# Reading mutations in a minibinder against mouse mucosal pentraxin

The surface of mouse mucosal pentraxin that this binder covers is a stretch of β-strands bordered by loops. The strands mix hydrophobic and charged side chains, while the loops are mostly polar. The binder is a helical protein of 79 residues.

Target sequence: QTDMKGKAFIFPQESSTAYVSLIPKVRKSLQNFTLCMKAFTDLTRPYSIFSYNTRTKDNEILLFVENIGEYMFYVGNLVAIFKAPTNLPDPVRICVNWESVSGIAEFWLNGKPLGRKGLNKGYTVGGDAMIIIGQEQDSFGGNFDAKQSFVGEIWDVSLWDHVVPLEKVSDSCNNGNLINWQALNYEDNGYVVIKPKLWP

Starting binder sequence: GHEEAKAQIQADLIVLGEQFNEWYKKNDNDKIFYQFKNKRRKVQAMLVRLIYYPGVESEAELIADMRQGLVELEELLQQ

Structure prediction before any mutation:
């Protein structure tokens, strides 16, 4: 486990080989989850921010930007879109939660809600997953497309197995019980660099 | 607007996804794999724009573009 406090993963260039796999503290199916992370990019093409695939399900959880300010959020290969104002390029803090019972996905950007939308009510997210940043998994753990790769910096990634009230999540809250930025298990591949974060 | 068309396109995307999974078990072709995944994503993006942001784009044109995308997805599975 690595304390990544104050540090970021840098993906310096478009690539089909550079990525970081995030290893959760426990592999379990999810009826609820909360994902928070920070990112900076000046890309104008589509790219993946967070990819969680199981052996049987593509896009089990996926945070993907189709167009600037258009965040596509997948659960169980179904998708909702959240549109944001664009003040690019600036770093963003993204928090999203999802609850199976109601199907509600709630999306916050930079401490402001973008809203709630219905998504895959009653679904259970599979727990035996590969979790990747830097690439979109077109198959379990692989089949990366450089034209969807992330270029920029990612930091403060946290994943919880429950709904966290997002108005109460402080900017310093990085202690997800599945993925904890201050006790991170990860493997980096290809051209990935770790440096002190550039933004406070 | 076009509630029946939205529902049918959503159902067709699900069916094509299942057919693609079966196709891929029998066909180890990465080029078609990427083409299918990319086209499906673009159709999904049009669908969610129509559902969540009506009135920003022509609904008839979006539906026509999505239906053409579905035809192209079917054609990819015929190779």
């Amino acid at each position: 486990q690595t304390d990544m406090k104050g540090k970021a993963f840098i993906f310096p260039q478009e690539s089909s080989t550079a990525y970081v796999s995030l290893i959760p503290k426990v592999r379990k199916s999810l009826q609820n989850f909360t994902l928070c992370m920070k990112a900076f990019t000046d890309l104008t093409r589509p790219y993946s921010i967070f990819s969680y695939n199981t052996r049987t399900k593509d896009n089990e959880i996926l945070l993907f930007v189709e167009n600037i300010g258009e965040y596509m959020f997948y659960v169980g290969n179904l998708v909702a879109i959240f549109k944001a104002p664009t003040n690019l390029p600036d770093p963003v803090r993204i928090c999203v939660n999802w609850e199976s019972v109601s199907g509600i996905a709630e999306f916050w950007l930079n401490g402001k809600p973008l809203g709630r939308k219905g998504l895959n009510k009653g679904y259970t997210v599979g727990g035996d997953a590969m979790i990747i940043i830097g690439q979109e998994q077109d198959s379990f753990g692989g089949n990366f497309d450089a034209k969807q790769s992330f270029v920029g910096e990612i930091w403060d990634v946290s994943l919880w197995d429950h709904v966290v009230p997002l108005e109460k999540v402080s900017d310093s809250c990085n202690n997800g019980n599945l993925i904890n930025w201050q006790a991170l298990n990860y493997e980096d591949n290809g051209y990935v660099v770790i440096k002190p974060k550039l933004w406070p | 607007g076009h509630e029946e068309a939205k529902a049918q396109i959503q159902a067709d995307l699900i069916v094509l996804g299942e057919q693609f999974n079966e196709w891929y078990k029998k066909n180890d072709n990465d080029k078609i794999f990427y083409q299918f995944k990319n086209k499906r994503r673009k159709v999904q993006a049009m669908l969610v724009r129509l559902i969540y942001y009506p009135g920003v784009e022509s609904e008839a044109e979006l539906i026509a573009d999505m239906r053409q995308g579905l035809v192209e997805l079917e054609e990819l599975l015929q190779q």

All structures and effects on binding here are computed rather than measured, and reflect how a structure prediction model judges the interface. Each variant is made from, and compared with, the template, meaning the best design so far.

## 1. Position 30

What follows from mutating aspartate 30 to glutamate in the binder's second helix? The starting design has no reliable placement on the target, so its residues have no assignable contacts.

Predicted affinity is about the same, and the template stays. The longer side chain keeps the charge, and the placement remains uncertain.

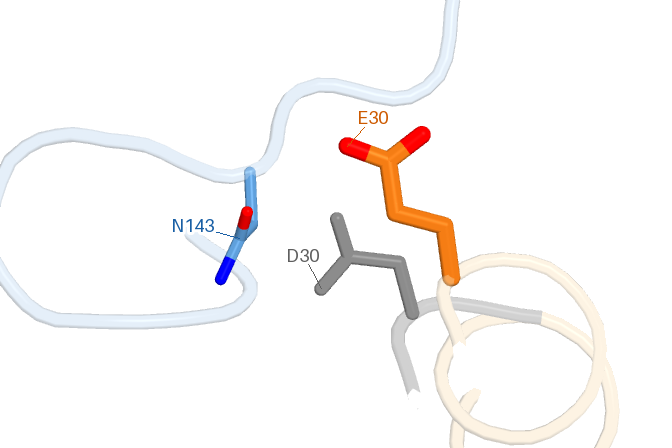
Aspartate 30 to glutamate near target Asn143, with the old side chain gray, the new one orange and the target blue. These views use one predicted model apiece and draw its polar contacts as dashes; some don't hold up in repeat predictions, and the text doesn't count them.

## 2. Position 45

How does alanine 45 to glycine, also in helix 2, fare?

It is expected to reduce affinity and is dropped. Glycine tends to loosen helices, a possible cause, but neither design docks clearly enough to offer evidence.

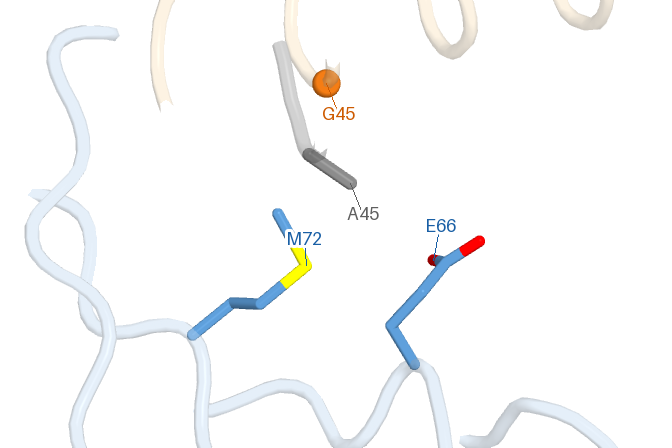
Alanine 45 to glycine, with target Glu66 and Met72.

## 3. Position 41

Does it matter which positive residue helix 2 carries, as in arginine 41 to lysine?

Predicted affinity falls, so arginine stays. Its broader hydrogen-bonding group may count as well as its charge, though there is no dependable pose to check.

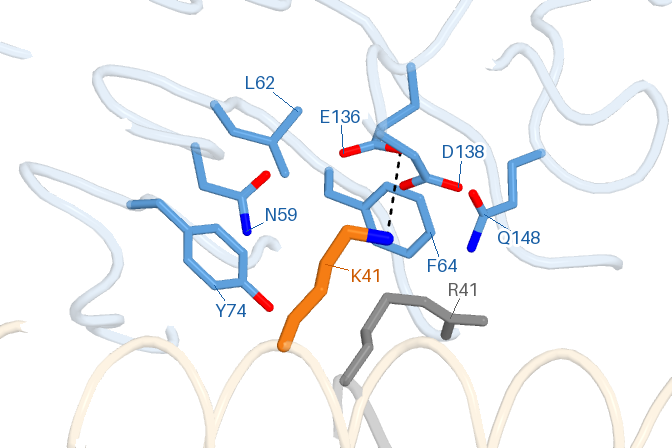
Arginine 41 to lysine, with target residues including Phe64, Tyr74 and Glu136.

## 4. Position 49

What if helix 2 trades a charge for a hydrophobic group, through arginine 49 to leucine?

The trade lowers predicted affinity and is not kept. With the binder's placement still unresolved, contacts cannot explain why.

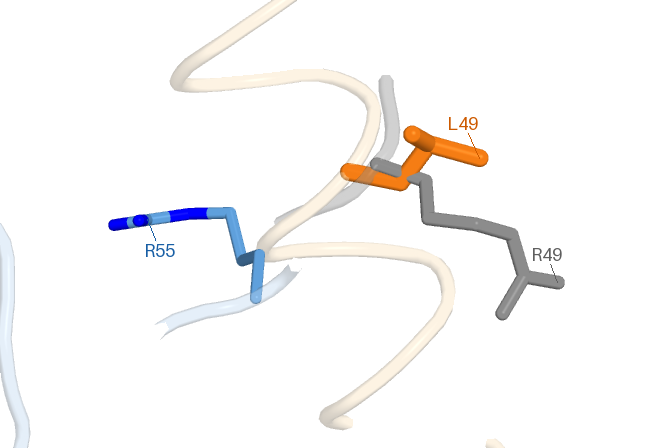
Arginine 49 to leucine near target Arg55, with the old binder laid onto the new pose.

## 5. Position 41

How does a small polar residue do in helix 2, with arginine 41 to serine?

Affinity is expected to fall, and the template is unchanged. Docking remains uncertain, but with both lysine and serine trailing arginine, this position seems to prefer arginine's reach or shape.

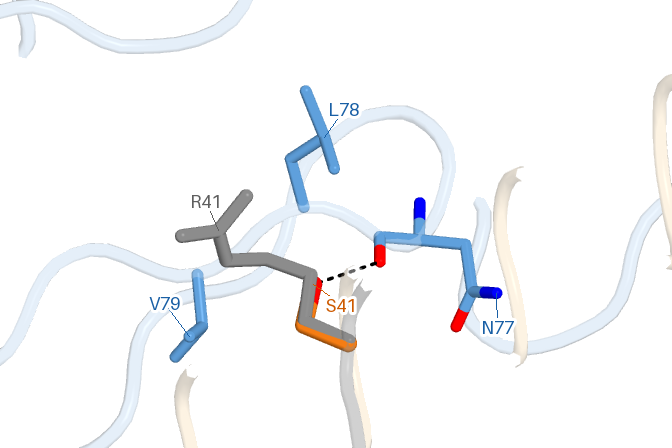
Arginine 41 to serine near target Asn77, Leu78 and Val79, with the old binder superposed on the new pose.

## 6. Position 21

What does asparagine 21 to methionine do in helix 1 of the starting design?

Predicted affinity rises, and this variant becomes the template. The binder now takes a definite position, yet Met21 makes no consistent contact with the target. Methionine favors helices more than asparagine does, so the benefit may be indirect.

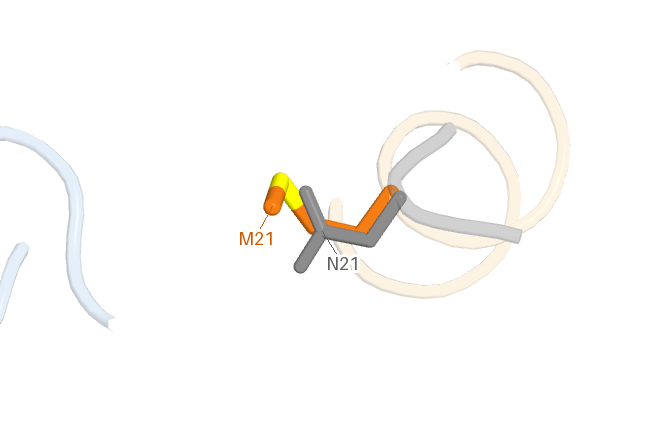
Asparagine 21 to methionine, with no target residue near enough to draw.

## 7. Position 24

Binder Tyr24, in helix 1, hydrogen-bonds to target Asn143. What comes of tyrosine 24 to leucine?

Predicted affinity holds roughly level, and the mutation is not adopted. Leu24 has no lasting partner, and binder Phe33 and Tyr34 lose contacts with target Ser139 and Asn143, respectively. These interactions appear dispensable here.

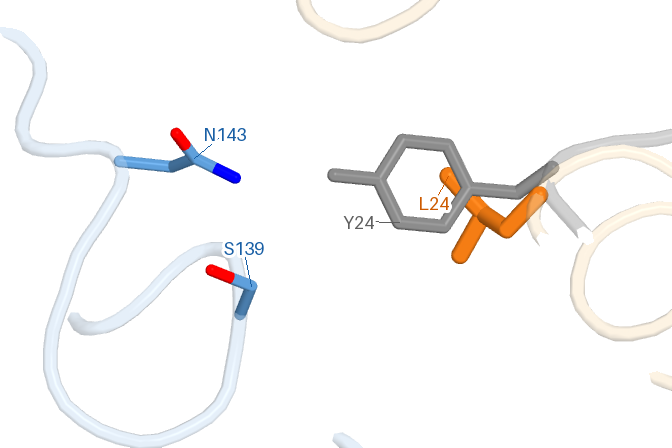
Tyrosine 24 to leucine, with target Ser139 and Asn143.

## 8. Positions 24 and 52

What happens when tyrosine 24 to lysine is paired with tyrosine 52 to aspartate? Tyr24 bonds to target Asn143, while Tyr52, in helix 2, lies against target Ala80, Ile81 and Lys117 and hydrogen-bonds to the Gly118 backbone.

The pair is expected to enhance affinity and is carried forward. Asp52 forms a salt bridge with target Lys117, and Lys24 grazes target Asp138. Binder Lys37 and Gln44 gain hydrogen bonds to the target's Gln137 backbone and Asn77, respectively, while some other contacts lapse. Better charge matching is plausible, but neither mutation can be credited alone.

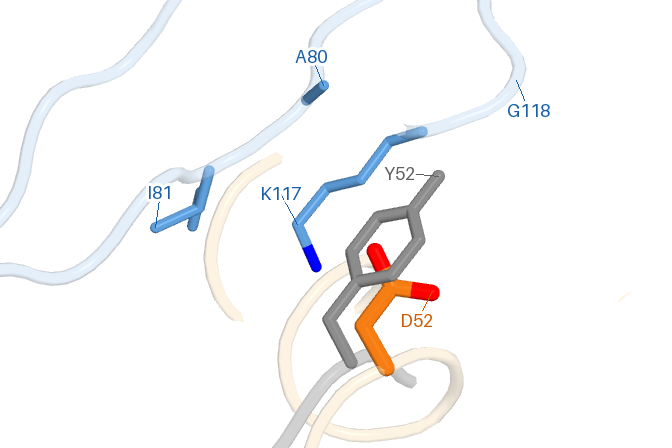
Tyrosine 52 to aspartate, with target Ala80, Ile81, Lys117 and Gly118.

## 9. Positions 40 and 41

In helix 2, Arg40 forms a salt bridge with target Asp58, and Arg41 forms one with target Glu66 while resting on Phe64 and Met72. What results from arginine 40 to tyrosine plus arginine 41 to glutamine?

Predicted affinity falls sharply, and both arginines stay. The variant no longer docks convincingly, probably because it removes positive charges facing acidic residues. The loss fits the earlier results at position 41, although either mutation could contribute.

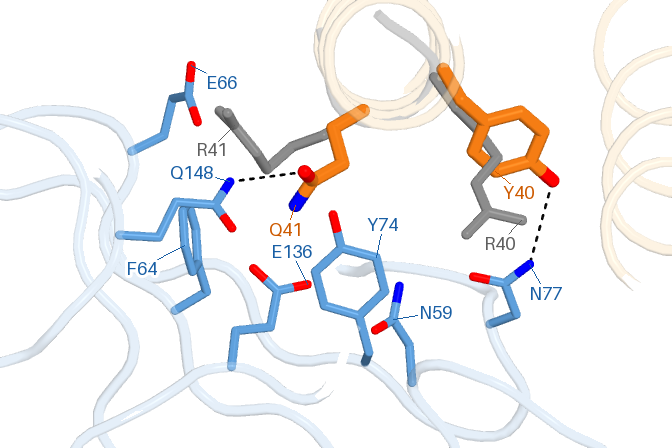
Arginine 40 to tyrosine and arginine 41 to glutamine, with target residues including Phe64, Glu66 and Asn77.

## 10. Position 42

Binder Lys42, in helix 2, also pairs with target Glu66. What is the effect of lysine 42 to glutamate?

A large drop in affinity is predicted, so the template stands. The binder again loses its defined placement, likely because attraction to target Glu66 turns into repulsion.

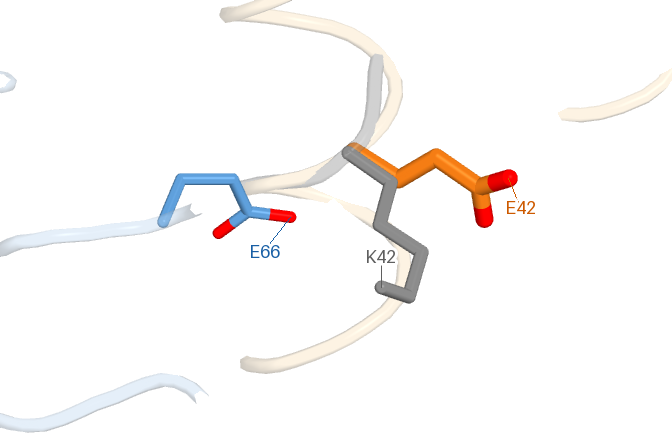
Lysine 42 to glutamate, with target Glu66.

## 11. Position 34

How does tyrosine 34 to arginine fare? This helix 2 tyrosine sits against target Asp138, Asn143, Phe144 and Asp145, and hydrogen-bonds to the Phe144 backbone.

The mutation is expected to enhance affinity and joins the template. Arg34 keeps the backbone bond and the contact with target Asp145, and adds a hydrogen bond to Asn143. Binder Asp30 and Lys37 also settle against target Asn143 and Asp58, respectively. A positive hydrogen-bond donor probably suits this acidic loop.

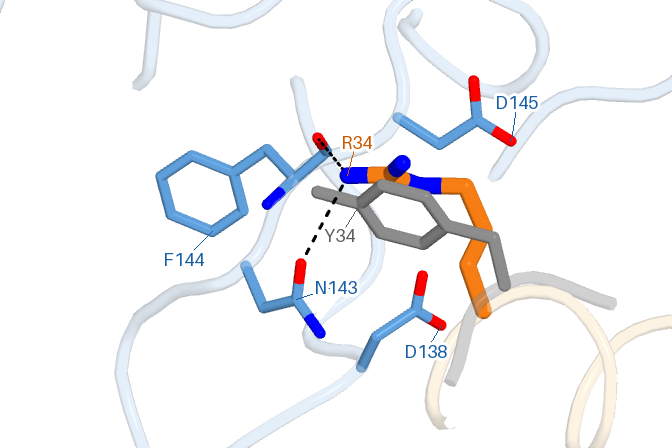
Tyrosine 34 to arginine, with target Asp138, Asn143, Phe144 and Asp145.

## 12. Position 44

Binder Gln44, in helix 2, leans on target Tyr74 and hydrogen-bonds to it and to both the side chain and backbone of Asn77. What does glutamine 44 to isoleucine do?

Predicted affinity falls steeply, and glutamine is retained. Ile44 only brushes target Val79, and contacts shift elsewhere, with binder Met21 leaving target Thr56. Isoleucine's side chain cannot make hydrogen bonds, which likely accounts for the loss.

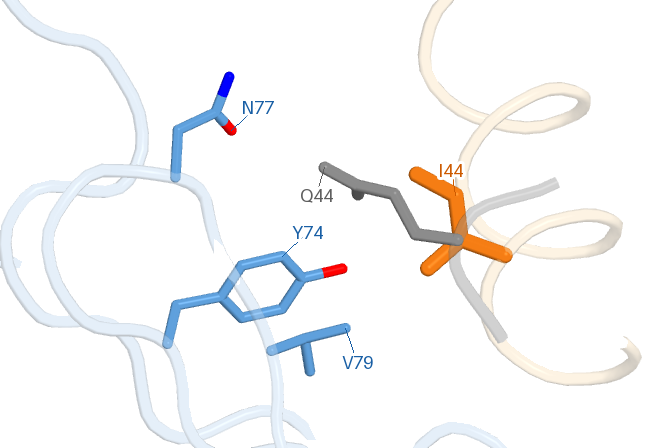
Glutamine 44 to isoleucine, with target Tyr74, Asn77 and Val79.

## 13. Positions 20 and 33

What about phenylalanine 20 to leucine with phenylalanine 33 to isoleucine? Phe20, in helix 1, just reaches target Asp58, and Phe33, in helix 2, skims target Ser139 and Asn143.

Predicted affinity rises greatly, making this the new template. Ile33 rests against target Asp138, Leu20 still only grazes Asp58, and binder Ile14 now meets target Leu78. Smaller side chains may let the helices seat better, but the modest contact changes do not fully explain the gain or assign it to either mutation.

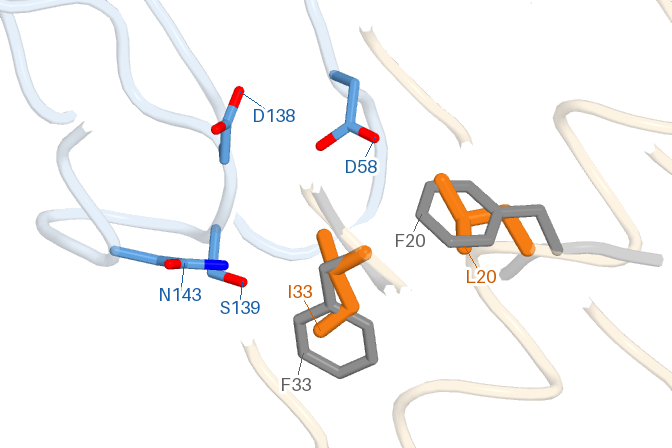
Phenylalanine 20 to leucine and phenylalanine 33 to isoleucine, with target Asp58, Asp138, Ser139 and Asn143.

## 14. Positions 21 and 30

In this template, Met21 lies against target Thr56, and Asp30 against target Asn143. What follows from methionine 21 to lysine with aspartate 30 to asparagine?

Together they are expected to reduce affinity, and neither is kept. Asn30 still contacts target Asn143, adding a bond from its own backbone, but Lys21 scarcely reaches Thr56. Binder Lys24 loses its bonds to target Asp58 and Asp138, and binder Ile14 leaves target Leu78. Lysine may sit poorly near the target's positive Arg55 and Lys57, though its effect is not isolated.

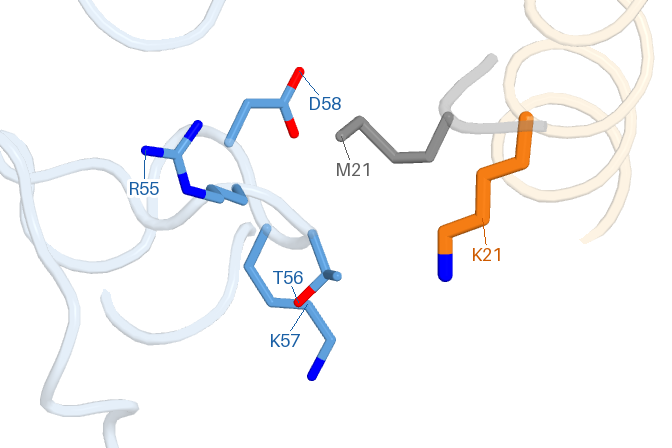
Methionine 21 to lysine, with target Arg55, Thr56, Lys57 and Asp58.

## 15. Position 30

With binder Asp30 now resting on target Asn143, what does aspartate 30 to glutamate do?

Predicted affinity is essentially unchanged, so aspartate remains. Glu30 makes the same contact, suggesting that either acid fits. Binder Arg34 gains salt bridges to target Asp138 and Asp145, a reminder that added contacts need not raise predicted affinity.

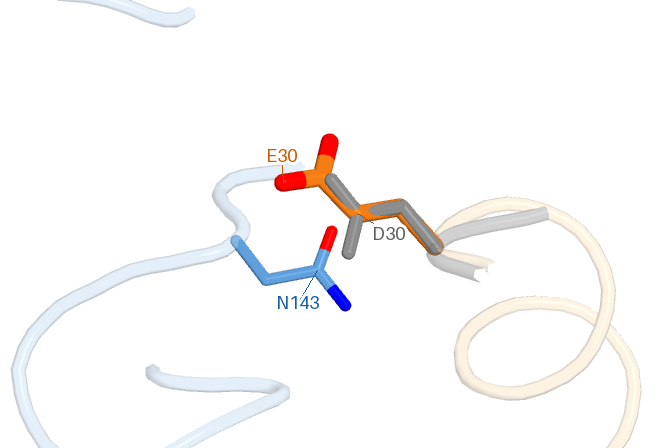
Aspartate 30 to glutamate, with target Asn143.

## 16. Positions 18, 40 and 45

How do glutamate 18 to aspartate, arginine 40 to histidine and alanine 45 to glycine fare together? Glu18, in helix 1, has no stable partner, Arg40 pairs with target Asp58, and Ala45 sits on target Met72.

Predicted affinity rises slightly, and all three are kept. Asp18 forms a salt bridge with target Lys57. His40 gives up its bridge and grazes target Asn77, while Gly45 lightly touches target Met72 and Ile81. Binder Gln44 and Arg49 gain packing on target Val79 and Ile81, respectively, though Gln44 loses its bond to the Asn77 side chain. Glycine alone reduces predicted affinity in the starting design, so its cost may be offset here or depend on context.

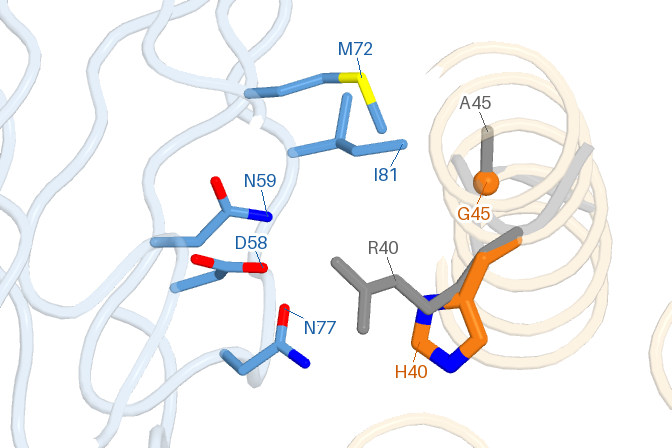
Arginine 40 to histidine and alanine 45 to glycine, with target Asp58, Asn59, Met72, Asn77 and Ile81.

## What this target wants from a binder

Variant 16 is the best overall, with a confidently modelled interface and far higher predicted affinity than the start.

Final binder sequence: GHEEAKAQIQADLIVLGDQLMEWKKKNDNDKIIRQFKNKHRKVQGMLVRLIDYPGVESEAELIADMRQGLVELEELLQQ

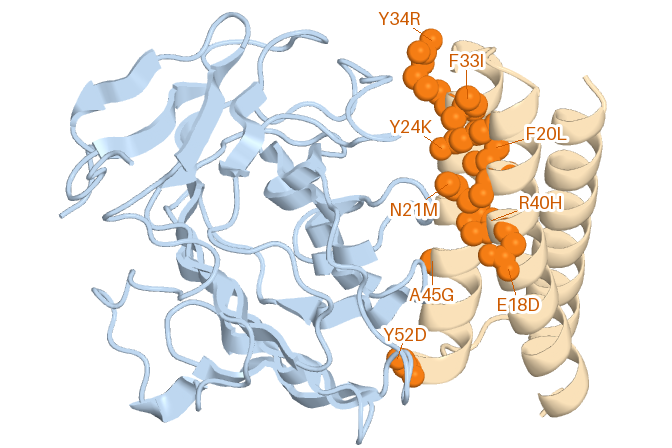
The final complex, with the target pale blue, the binder pale orange and side chains that differ from the start as orange spheres.

The predictions favor positive side chains facing the target's acidic loops. Binder Lys37 pairs with target Asp58, Glu136 and Asp138, Lys24 with target Asp58, and Arg41 with target Glu66, while Arg34 lies against target Asp138 and Asp145. Charge matching continues elsewhere, as binder Asp18, Arg49 and Asp52 meet target Lys57, Glu70 and Lys117, respectively.

Over the strands, the favored design has a hydrogen-bonding glutamine at 44, with binder Ile14, Val48 and Tyr53 covering target Leu78, Val79 and Ile81. Near the loops, it has methionine at 21 and aliphatic residues at 20 and 33, tested only as a pair.

The predictions argue against an acid at binder position 42, isoleucine at 44, and the tested replacements of Arg41 and Arg49. Position 30 accepts either acid, and position 40 can do without arginine in at least one combination.